Target, a bacterial FHA domain-containing protein: MVKLVLSFQGVLVREYALDRPVLTIGRHQENDIVIDHMGVSGTHARVAVDGQSVILTDLRSTNGTYVNGHRVTEAELRPNDWISIGKHILTFKAGAR

Starting binder, a 73-residue minibinder: NKSSYSSEEDRRIAEEFSNLLADFLIGESDLSPEEVKREAERLIKRVSSGNPELRKRLENELDFFARFMAEDQ

Folding the sequences together gives this model.
């Protein structure tokens, strides 16, 4: 089971199961993962599940998408990678709970 | 087989480092940001001398983490 854990300032906000081939991330409510906060683009990034691979893609966001402190356009996620979008963090968790 | 031994310890260090930061970021750690930084620094010091690339990557990640946590205050 794979999920993204949304947090703000070290506090859990919500967990999102990656149970679809693609989930979008952004400020607008039509996103699968909504981060309604300044500094997050309306449609900021997406996560695609391709077999055993989980691929994060920045969708030309204004402030960028970072994985483990490095700005990315596209990255394959590994367990415990932390994604920063604006002031929020999405942490990738995989494996049995 | 010294090469295999060194690689395994560095792998465990990298895993422990990732768990340390991830647990804090998702609210499952009792540590303060300062305690996380100190523990992370201890892990970085244990990286073998033959693996400067891993040491540099962990140092860069920790620097970003520390600035990220400080800038939100």

The site is a face of the target built from β-strands and their connecting loops, and the binder lays helices 1 and 3 across it. Binder L21, L25, E61, F64 and F65 surround target W82. On one side, binder N19 and A22 meet target N80, and on the other, binder F68 rests on target S84, K87 and I89. All structures and effects here come from a structural model, so they are plausible predictions that no experiment has checked.

## Candidate 1: R57Y, E61S

The predicted effect of R57Y with E61S is positive. In helix 3, R57 has no lasting contact, whereas Y57 packs against target H70 and hydrogen-bonds to it through its own backbone. E61 packs on target N68 and W82 and hydrogen-bonds to W82. The shorter S61 trades this for hydrogen bonds to H70 and the N68 backbone. Engaging this target loop probably explains the gain, though neither substitution is tested alone. This becomes the parent sequence.

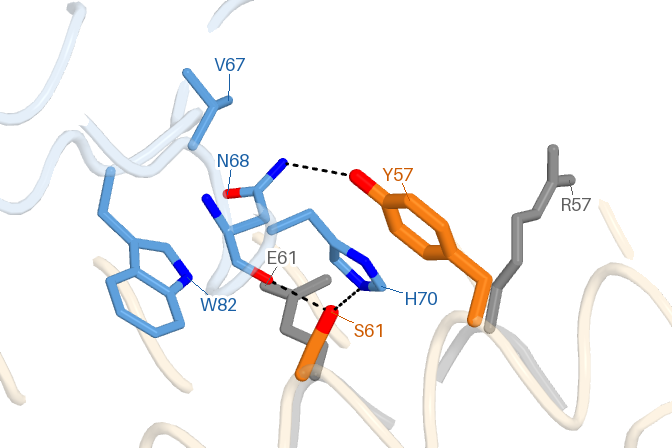
E61S and R57Y near target V67, N68, H70 and W82, with old side chains in gray, new ones in orange and target residues in blue. Each close-up shows one of several predicted models, with close polar atoms joined by dashes; a bond that most other predictions lack is treated as absent in the text.

## Candidate 2: D23E, F65K

D23E plus F65K is predicted to weaken binding greatly, and the model cannot place the binder with confidence. In the parent sequence, D23 only grazes target K93, while F65 packs on target W82. Swapping an aromatic ring for a charged chain beside that tryptophan is the likelier cause. Both substitutions are dropped.

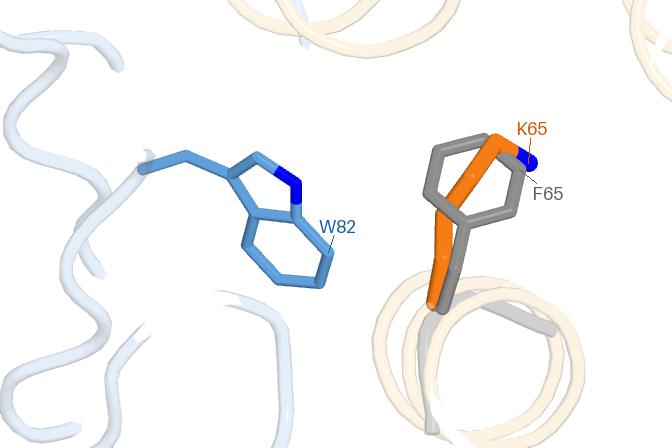
F65K beside target W82.

## Candidate 3: A22N, Y57H, E71D

Together, A22N, Y57H and E71D are expected to hurt badly. No reliable complex emerges, so only the old contacts offer clues: A22 sits against target N80, Y57 against H70, and E71 just reaches K87. Asparagine may crowd the alanine's space, or histidine may cover H70 less well. The parent sequence stays.

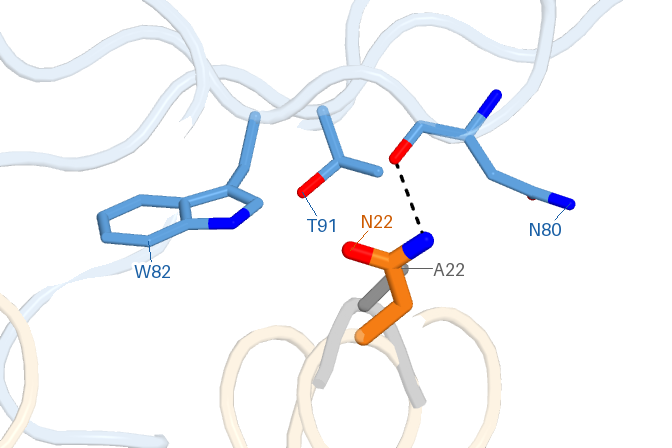
A22N with target N80, W82 and T91.

## Candidate 4: N1S, P33L, D72N

N1S, P33L and D72N are predicted to be beneficial as a set. Binder positions 1 and 33 make no steady target contact before or after. Near the end of helix 3, D72 packs on target Q9, while N72 forms a backbone hydrogen bond to it. Losing the charge may let the helix end settle better, although leucine replacing proline could also stabilize helix 2. All three carry forward.

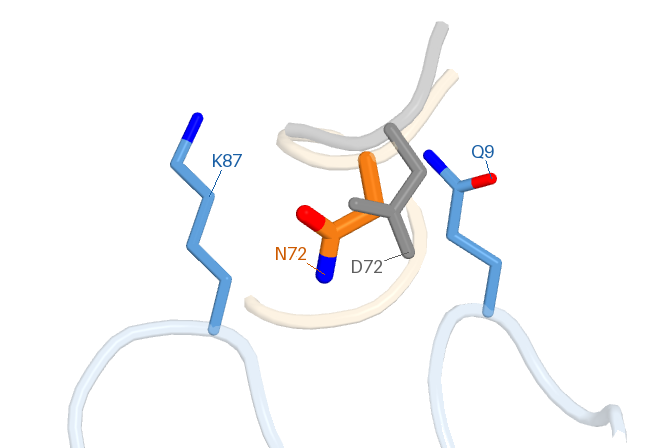
D72N near target Q9 and K87.

## Candidate 5: E15D, S18R, F24Y, E41Q

E15D, S18R, F24Y and E41Q are together predicted to strengthen binding. In helix 1, S18 packs only on target N80. R18 reaches target N68, N80 and D81, hydrogen-bonds to the P79 backbone and forms a salt bridge with D81. These gains appear to outweigh the nearby positive charge of target R78 and a lost salt bridge between binder D23 and target K93.

Binder positions 15 and 41 stay clear of the target, and either ring at 24 only brushes target G10. Arginine is therefore the likeliest contributor, and all four enter the parent sequence.

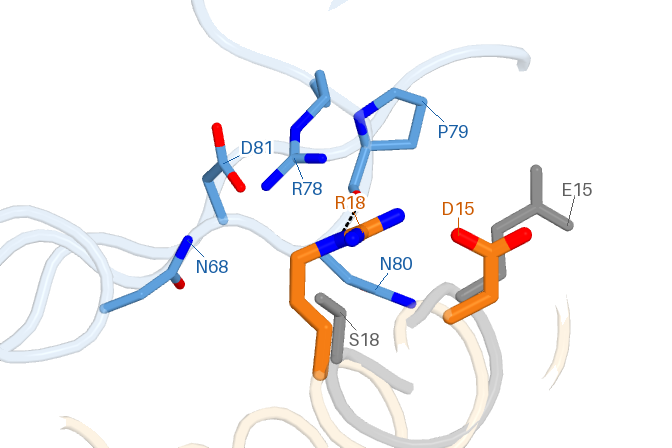
S18R and E15D with target N68, R78, P79, N80 and D81.

## Candidate 6: A40G, F68L

A40G with F68L is predicted to be neutral. Binder position 40 is in helix 2, off the interface. L68 packs on target K87 and I89 just as F68 does, suggesting that this patch needs a hydrophobic partner but not necessarily a ring. Neither is kept.

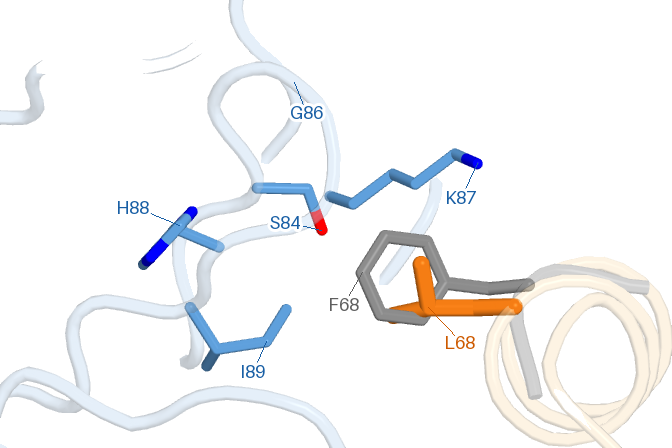
F68L against target S84, G86, K87, H88 and I89.

## Candidate 7: R18K, L21I, F64M, F68S

For R18K, L21I, F64M and F68S, the predicted effect is strongly negative. K18 keeps the salt bridge to target D81, though not the contact with N68, and I21 still packs on target W82. However, M64 loses target W82 and S84, and the small S68 hardly reaches K87 and I89. The hydrogen bonds from binder G27 to target G10 and from binder N72 to target Q9 also disappear. Thinner packing along helix 3 plausibly does much of the damage, and the set is discarded.

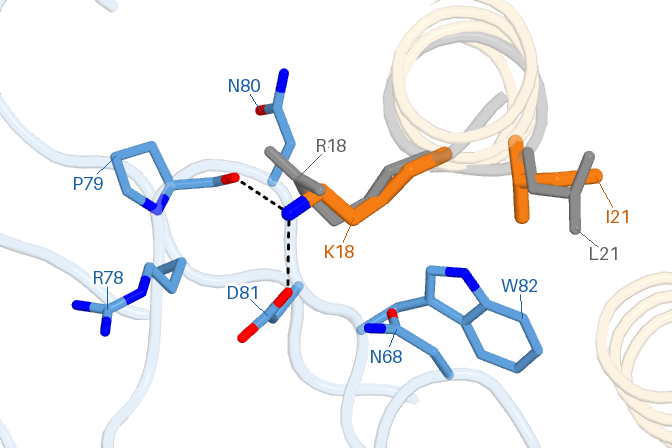
R18K and L21I with target N68, R78, P79, N80, D81 and W82.

## Candidate 8: F64Y, N72Q

F64Y and N72Q are expected to make little difference. Y64 retains the ring's packing on target Y66, G69, W82 and S84 and adds a hydrogen bond to S84. Q72 packs on target Q9 but loses the backbone hydrogen bond and the K87 contact. The changes may cancel, or both may be minor. The parent sequence is unchanged.

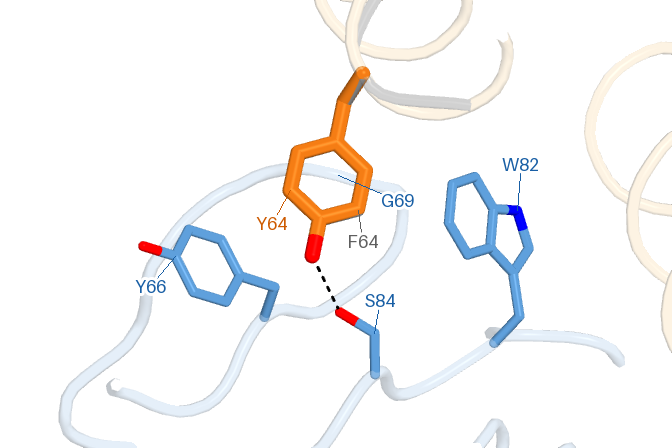
F64Y among target Y66, G69, W82 and S84.

## Candidate 9: A40G, E59Q, N60A

The predicted effect of A40G, E59Q and N60A is neutral. Binder positions 40 and 59 have no regular target partner, and position 60 only skims target H70 as either asparagine or alanine. There is little to gain or lose, and none is retained.

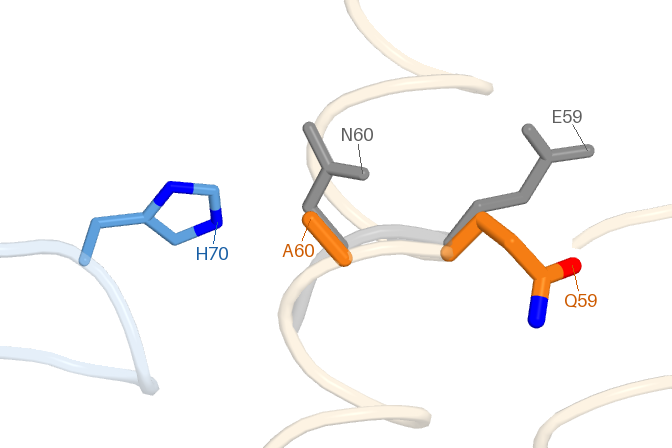
N60A and E59Q near target H70.

## Candidate 10: L25P, F68I

L25P with F68I is expected to hurt. P25 keeps target I89 but loses W82, and its backbone hydrogen bond moves from target S7 to V11. I68 makes only glancing contact with target K87 and I89, and binder G27 and N72 lose their backbone hydrogen bonds. Proline may distort the end of helix 1, and β-branched isoleucine may not reach as leucine does at 68. New salt bridges to target K93 do not appear to compensate, and the pair is dropped.

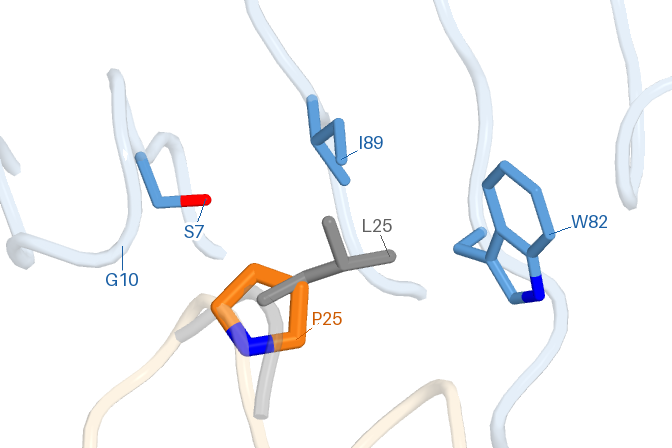
L25P with target S7, G10, W82 and I89.

## Candidate 11: R18S, A40G

R18S plus A40G is predicted to be deleterious. Serine keeps only target N80, giving up the D81 salt bridge and the hydrogen bond to the P79 backbone. Binder D15 gains a salt bridge with target R78, and binder Y57 gains contacts with target N68, but these seem insufficient. Since A40G also appears in two neutral candidates, losing arginine is the probable cause. R18 stays.

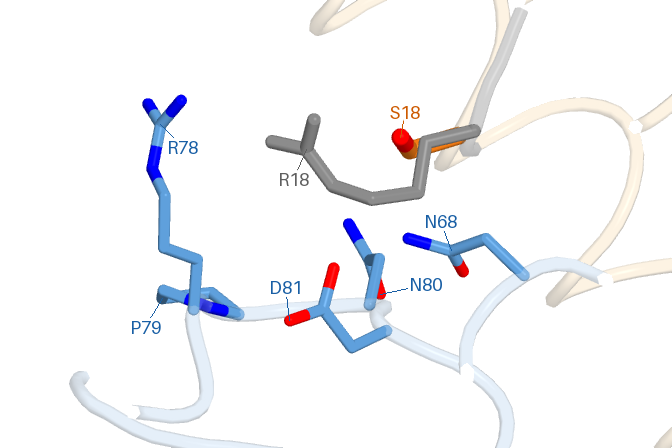
R18S with target N68, R78, P79, N80 and D81.

## Candidate 12: F65Y, N72R

F65Y and N72R are predicted to weaken binding. Y65 still packs on target W82, while R72 loses the hydrogen bond to target Q9 and the packing on K87. Q72 loses those too in a neutral candidate, so the contacts are an incomplete explanation. Positive charge near K87, or a poorly accommodated hydroxyl at 65, may matter. Neither carries forward.

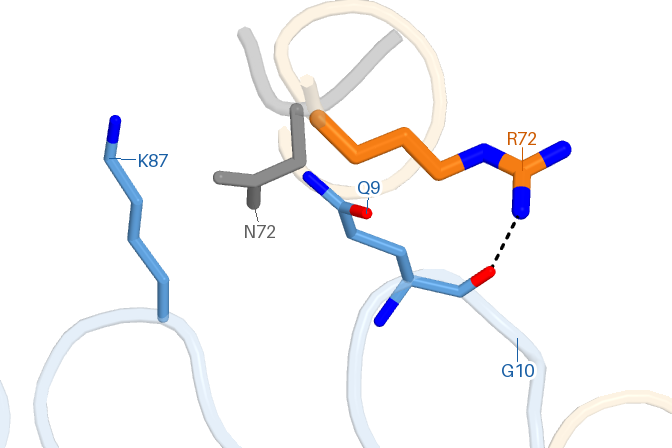
N72R near target Q9, G10 and K87.

## Candidate 13: A22I, L25N

A22I with L25N has a large negative predicted effect. I22 adds target T91 to its N80 contact, but N25 loses W82 and puts a polar amide against target I89. Binder R18 also loses its hydrogen bond to target P79, and binder I26 leaves target V5. Extra bulk at 22 may shift helix 1 while asparagine weakens its hydrophobic face. The parent sequence stands.

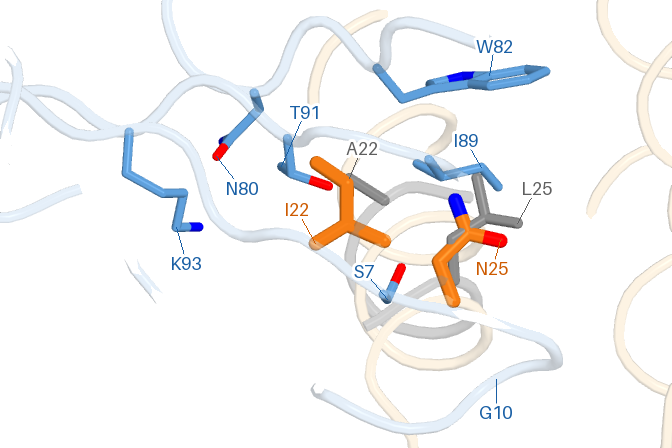
L25N and A22I with target S7, G10, N80, W82, I89, T91 and K93.

## Candidate 14: R18Y, G27K, N60S, S61N

R18Y, G27K, N60S and S61N are expected to hurt severely, leaving no trustworthy binding arrangement. Tyrosine cannot replace R18's salt bridge to target D81. Lysine may disfavor the turn where binder G27 hydrogen-bonds to target G10, and asparagine may not fit where S61 meets target N68 and H70. Position 60 is peripheral, but any of the others could be responsible. All are dropped.

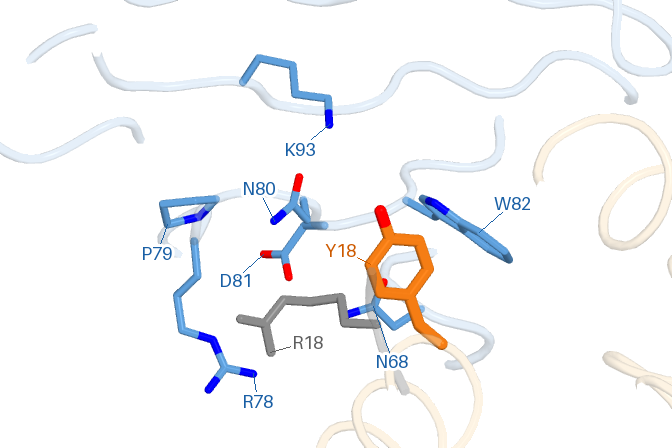
R18Y with target N68, R78, P79, N80, D81, W82 and K93.

## Candidate 15: R18S, K45D, F68L

The combination of R18S, K45D and F68L is predicted to be deleterious. Binder position 45 is off the interface, and L68 again preserves packing on target K87 and I89. S18 again retains only target N80, which points to the missing arginine despite new salt bridges to target K87 and K93. The parent sequence is kept.

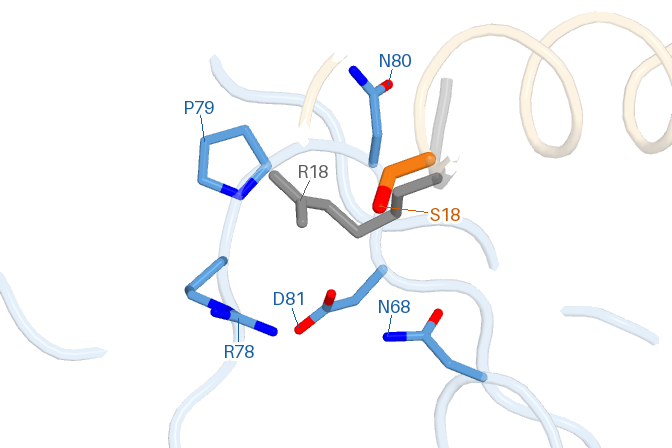
R18S beside target N68, R78, P79, N80 and D81.

## Candidate 16: E8P, S48D, N60A

E8P, S48D and N60A are predicted to leave binding about the same. Binder position 8, early in helix 1, and position 48, in a loop, have no stable target contacts. A60 touches target H70 as lightly as N60 does. These positions seem tolerant, but nothing is adopted.

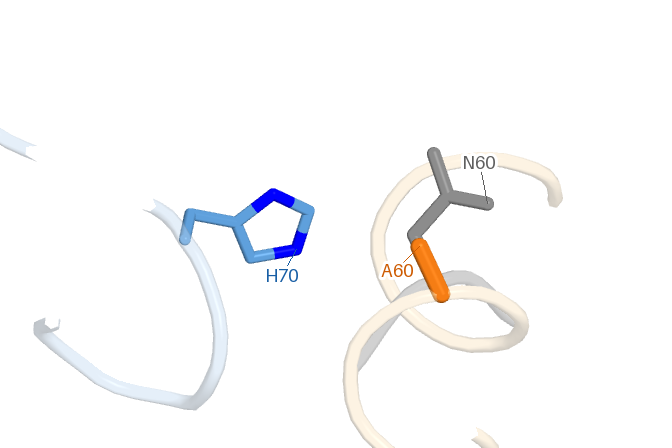
N60A near target H70.

## Candidate 17: Y24T, L25I

The predicted effect of Y24T with L25I is negative. T24 grazes target G10 as tyrosine does, and I25 keeps the contacts with target S7, W82 and I89, so the contacts do not explain the decline. Two adjacent β-branched residues may make helix 1 less stable. Y24 and L25 stay.

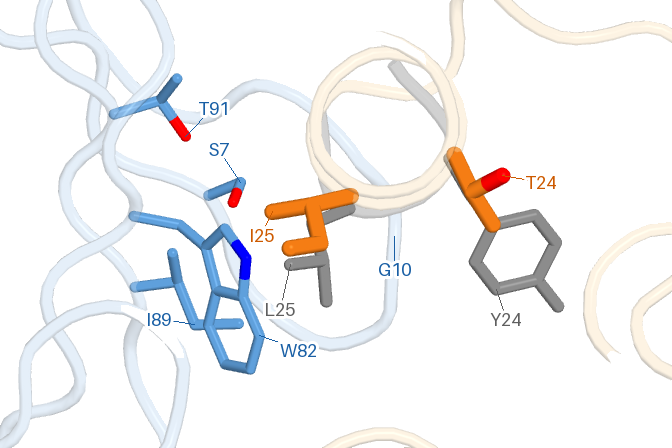
L25I and Y24T with target S7, G10, W82, I89 and T91.

## Candidate 18: R18E, F64M, F65Y

R18E, F64M and F65Y are predicted to weaken binding sharply, and the binder's placement becomes uncertain. Glutamate puts a negative charge where arginine pairs with target D81, while both phenylalanines on target W82 change at once. Repulsion and poorer packing could each contribute. None is kept.

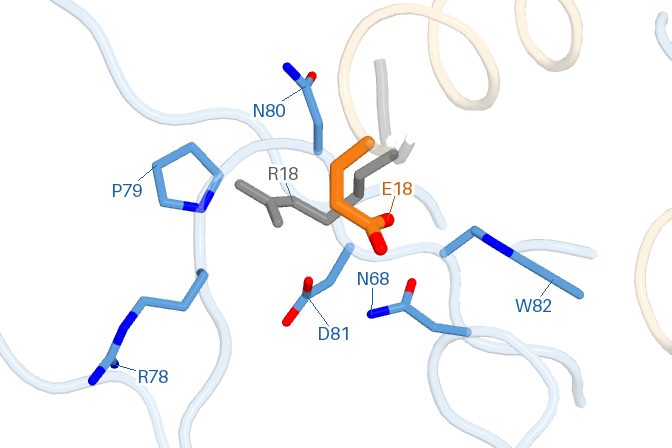
R18E with target N68, R78, P79, N80, D81 and W82.

## Candidate 19: F65R, F68E, Q73K

F65R, F68E and Q73K are expected to hurt greatly, with no dependable complex predicted. Charged side chains replace the rings that cover target W82, K87 and I89, probably dismantling the hydrophobic face of helix 3. Binder Q73 has only marginal contact with target Q9, making it a less likely cause. The set is discarded.

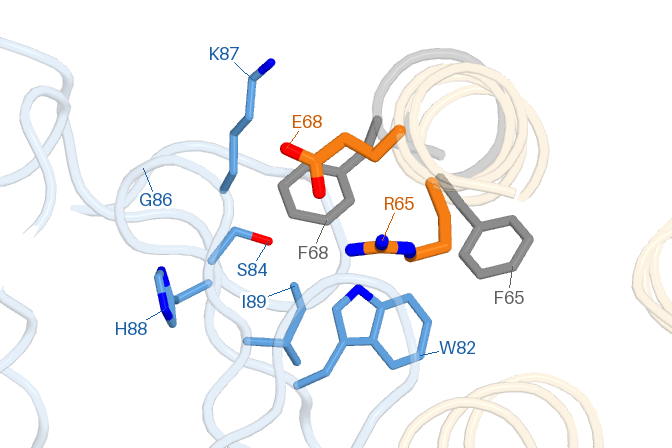
F68E and F65R with target W82, S84, G86, K87, H88 and I89.

## What the target wants

The best design is candidate 5, predicted to bind far better than the start and with a confidently modelled interface. It carries N1S, E15D, S18R, F24Y, P33L, E41Q, R57Y, E61S and D72N.

Final sequence: SKSSYSSEEDRRIADEFRNLLADYLIGESDLSLEEVKREAQRLIKRVSSGNPELRKYLENSLDFFARFMAENQ

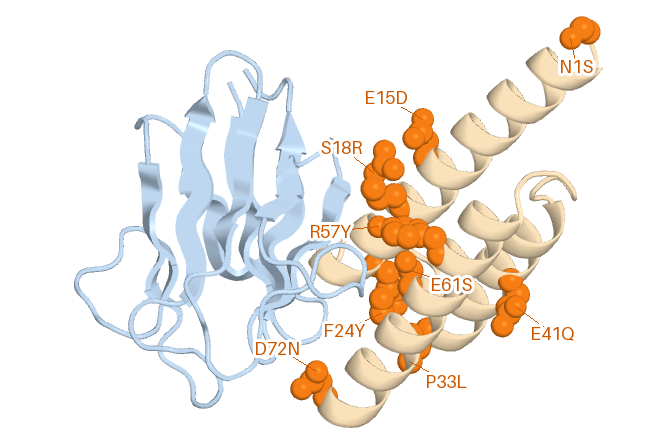
The final complex, with the target in pale blue, the binder in pale orange and side chains that differ from the start as orange spheres.

The predictions favor hydrophobic cover over target W82 and I89, supplied by binder L21, L25, F64, F65 and F68. Tyrosine appears acceptable at 64 and leucine at 68, while every candidate that replaces L25 or F65 fares worse, always alongside other substitutions.

Around that center, the best supported preference is arginine at binder position 18, facing target D81 and the P79 backbone. The model also favors Y57 and a small polar S61 at target N68 and H70, a small A22 against target N80, G27 beside target G10, and an uncharged amide at 72 near target Q9. Binder N19 and I26 add contacts but are never varied.

The predictions argue against charged or small polar residues at 25, 65 and 68, proline or isoleucine at 25, extra bulk at 22, and giving up the positive charge at 18.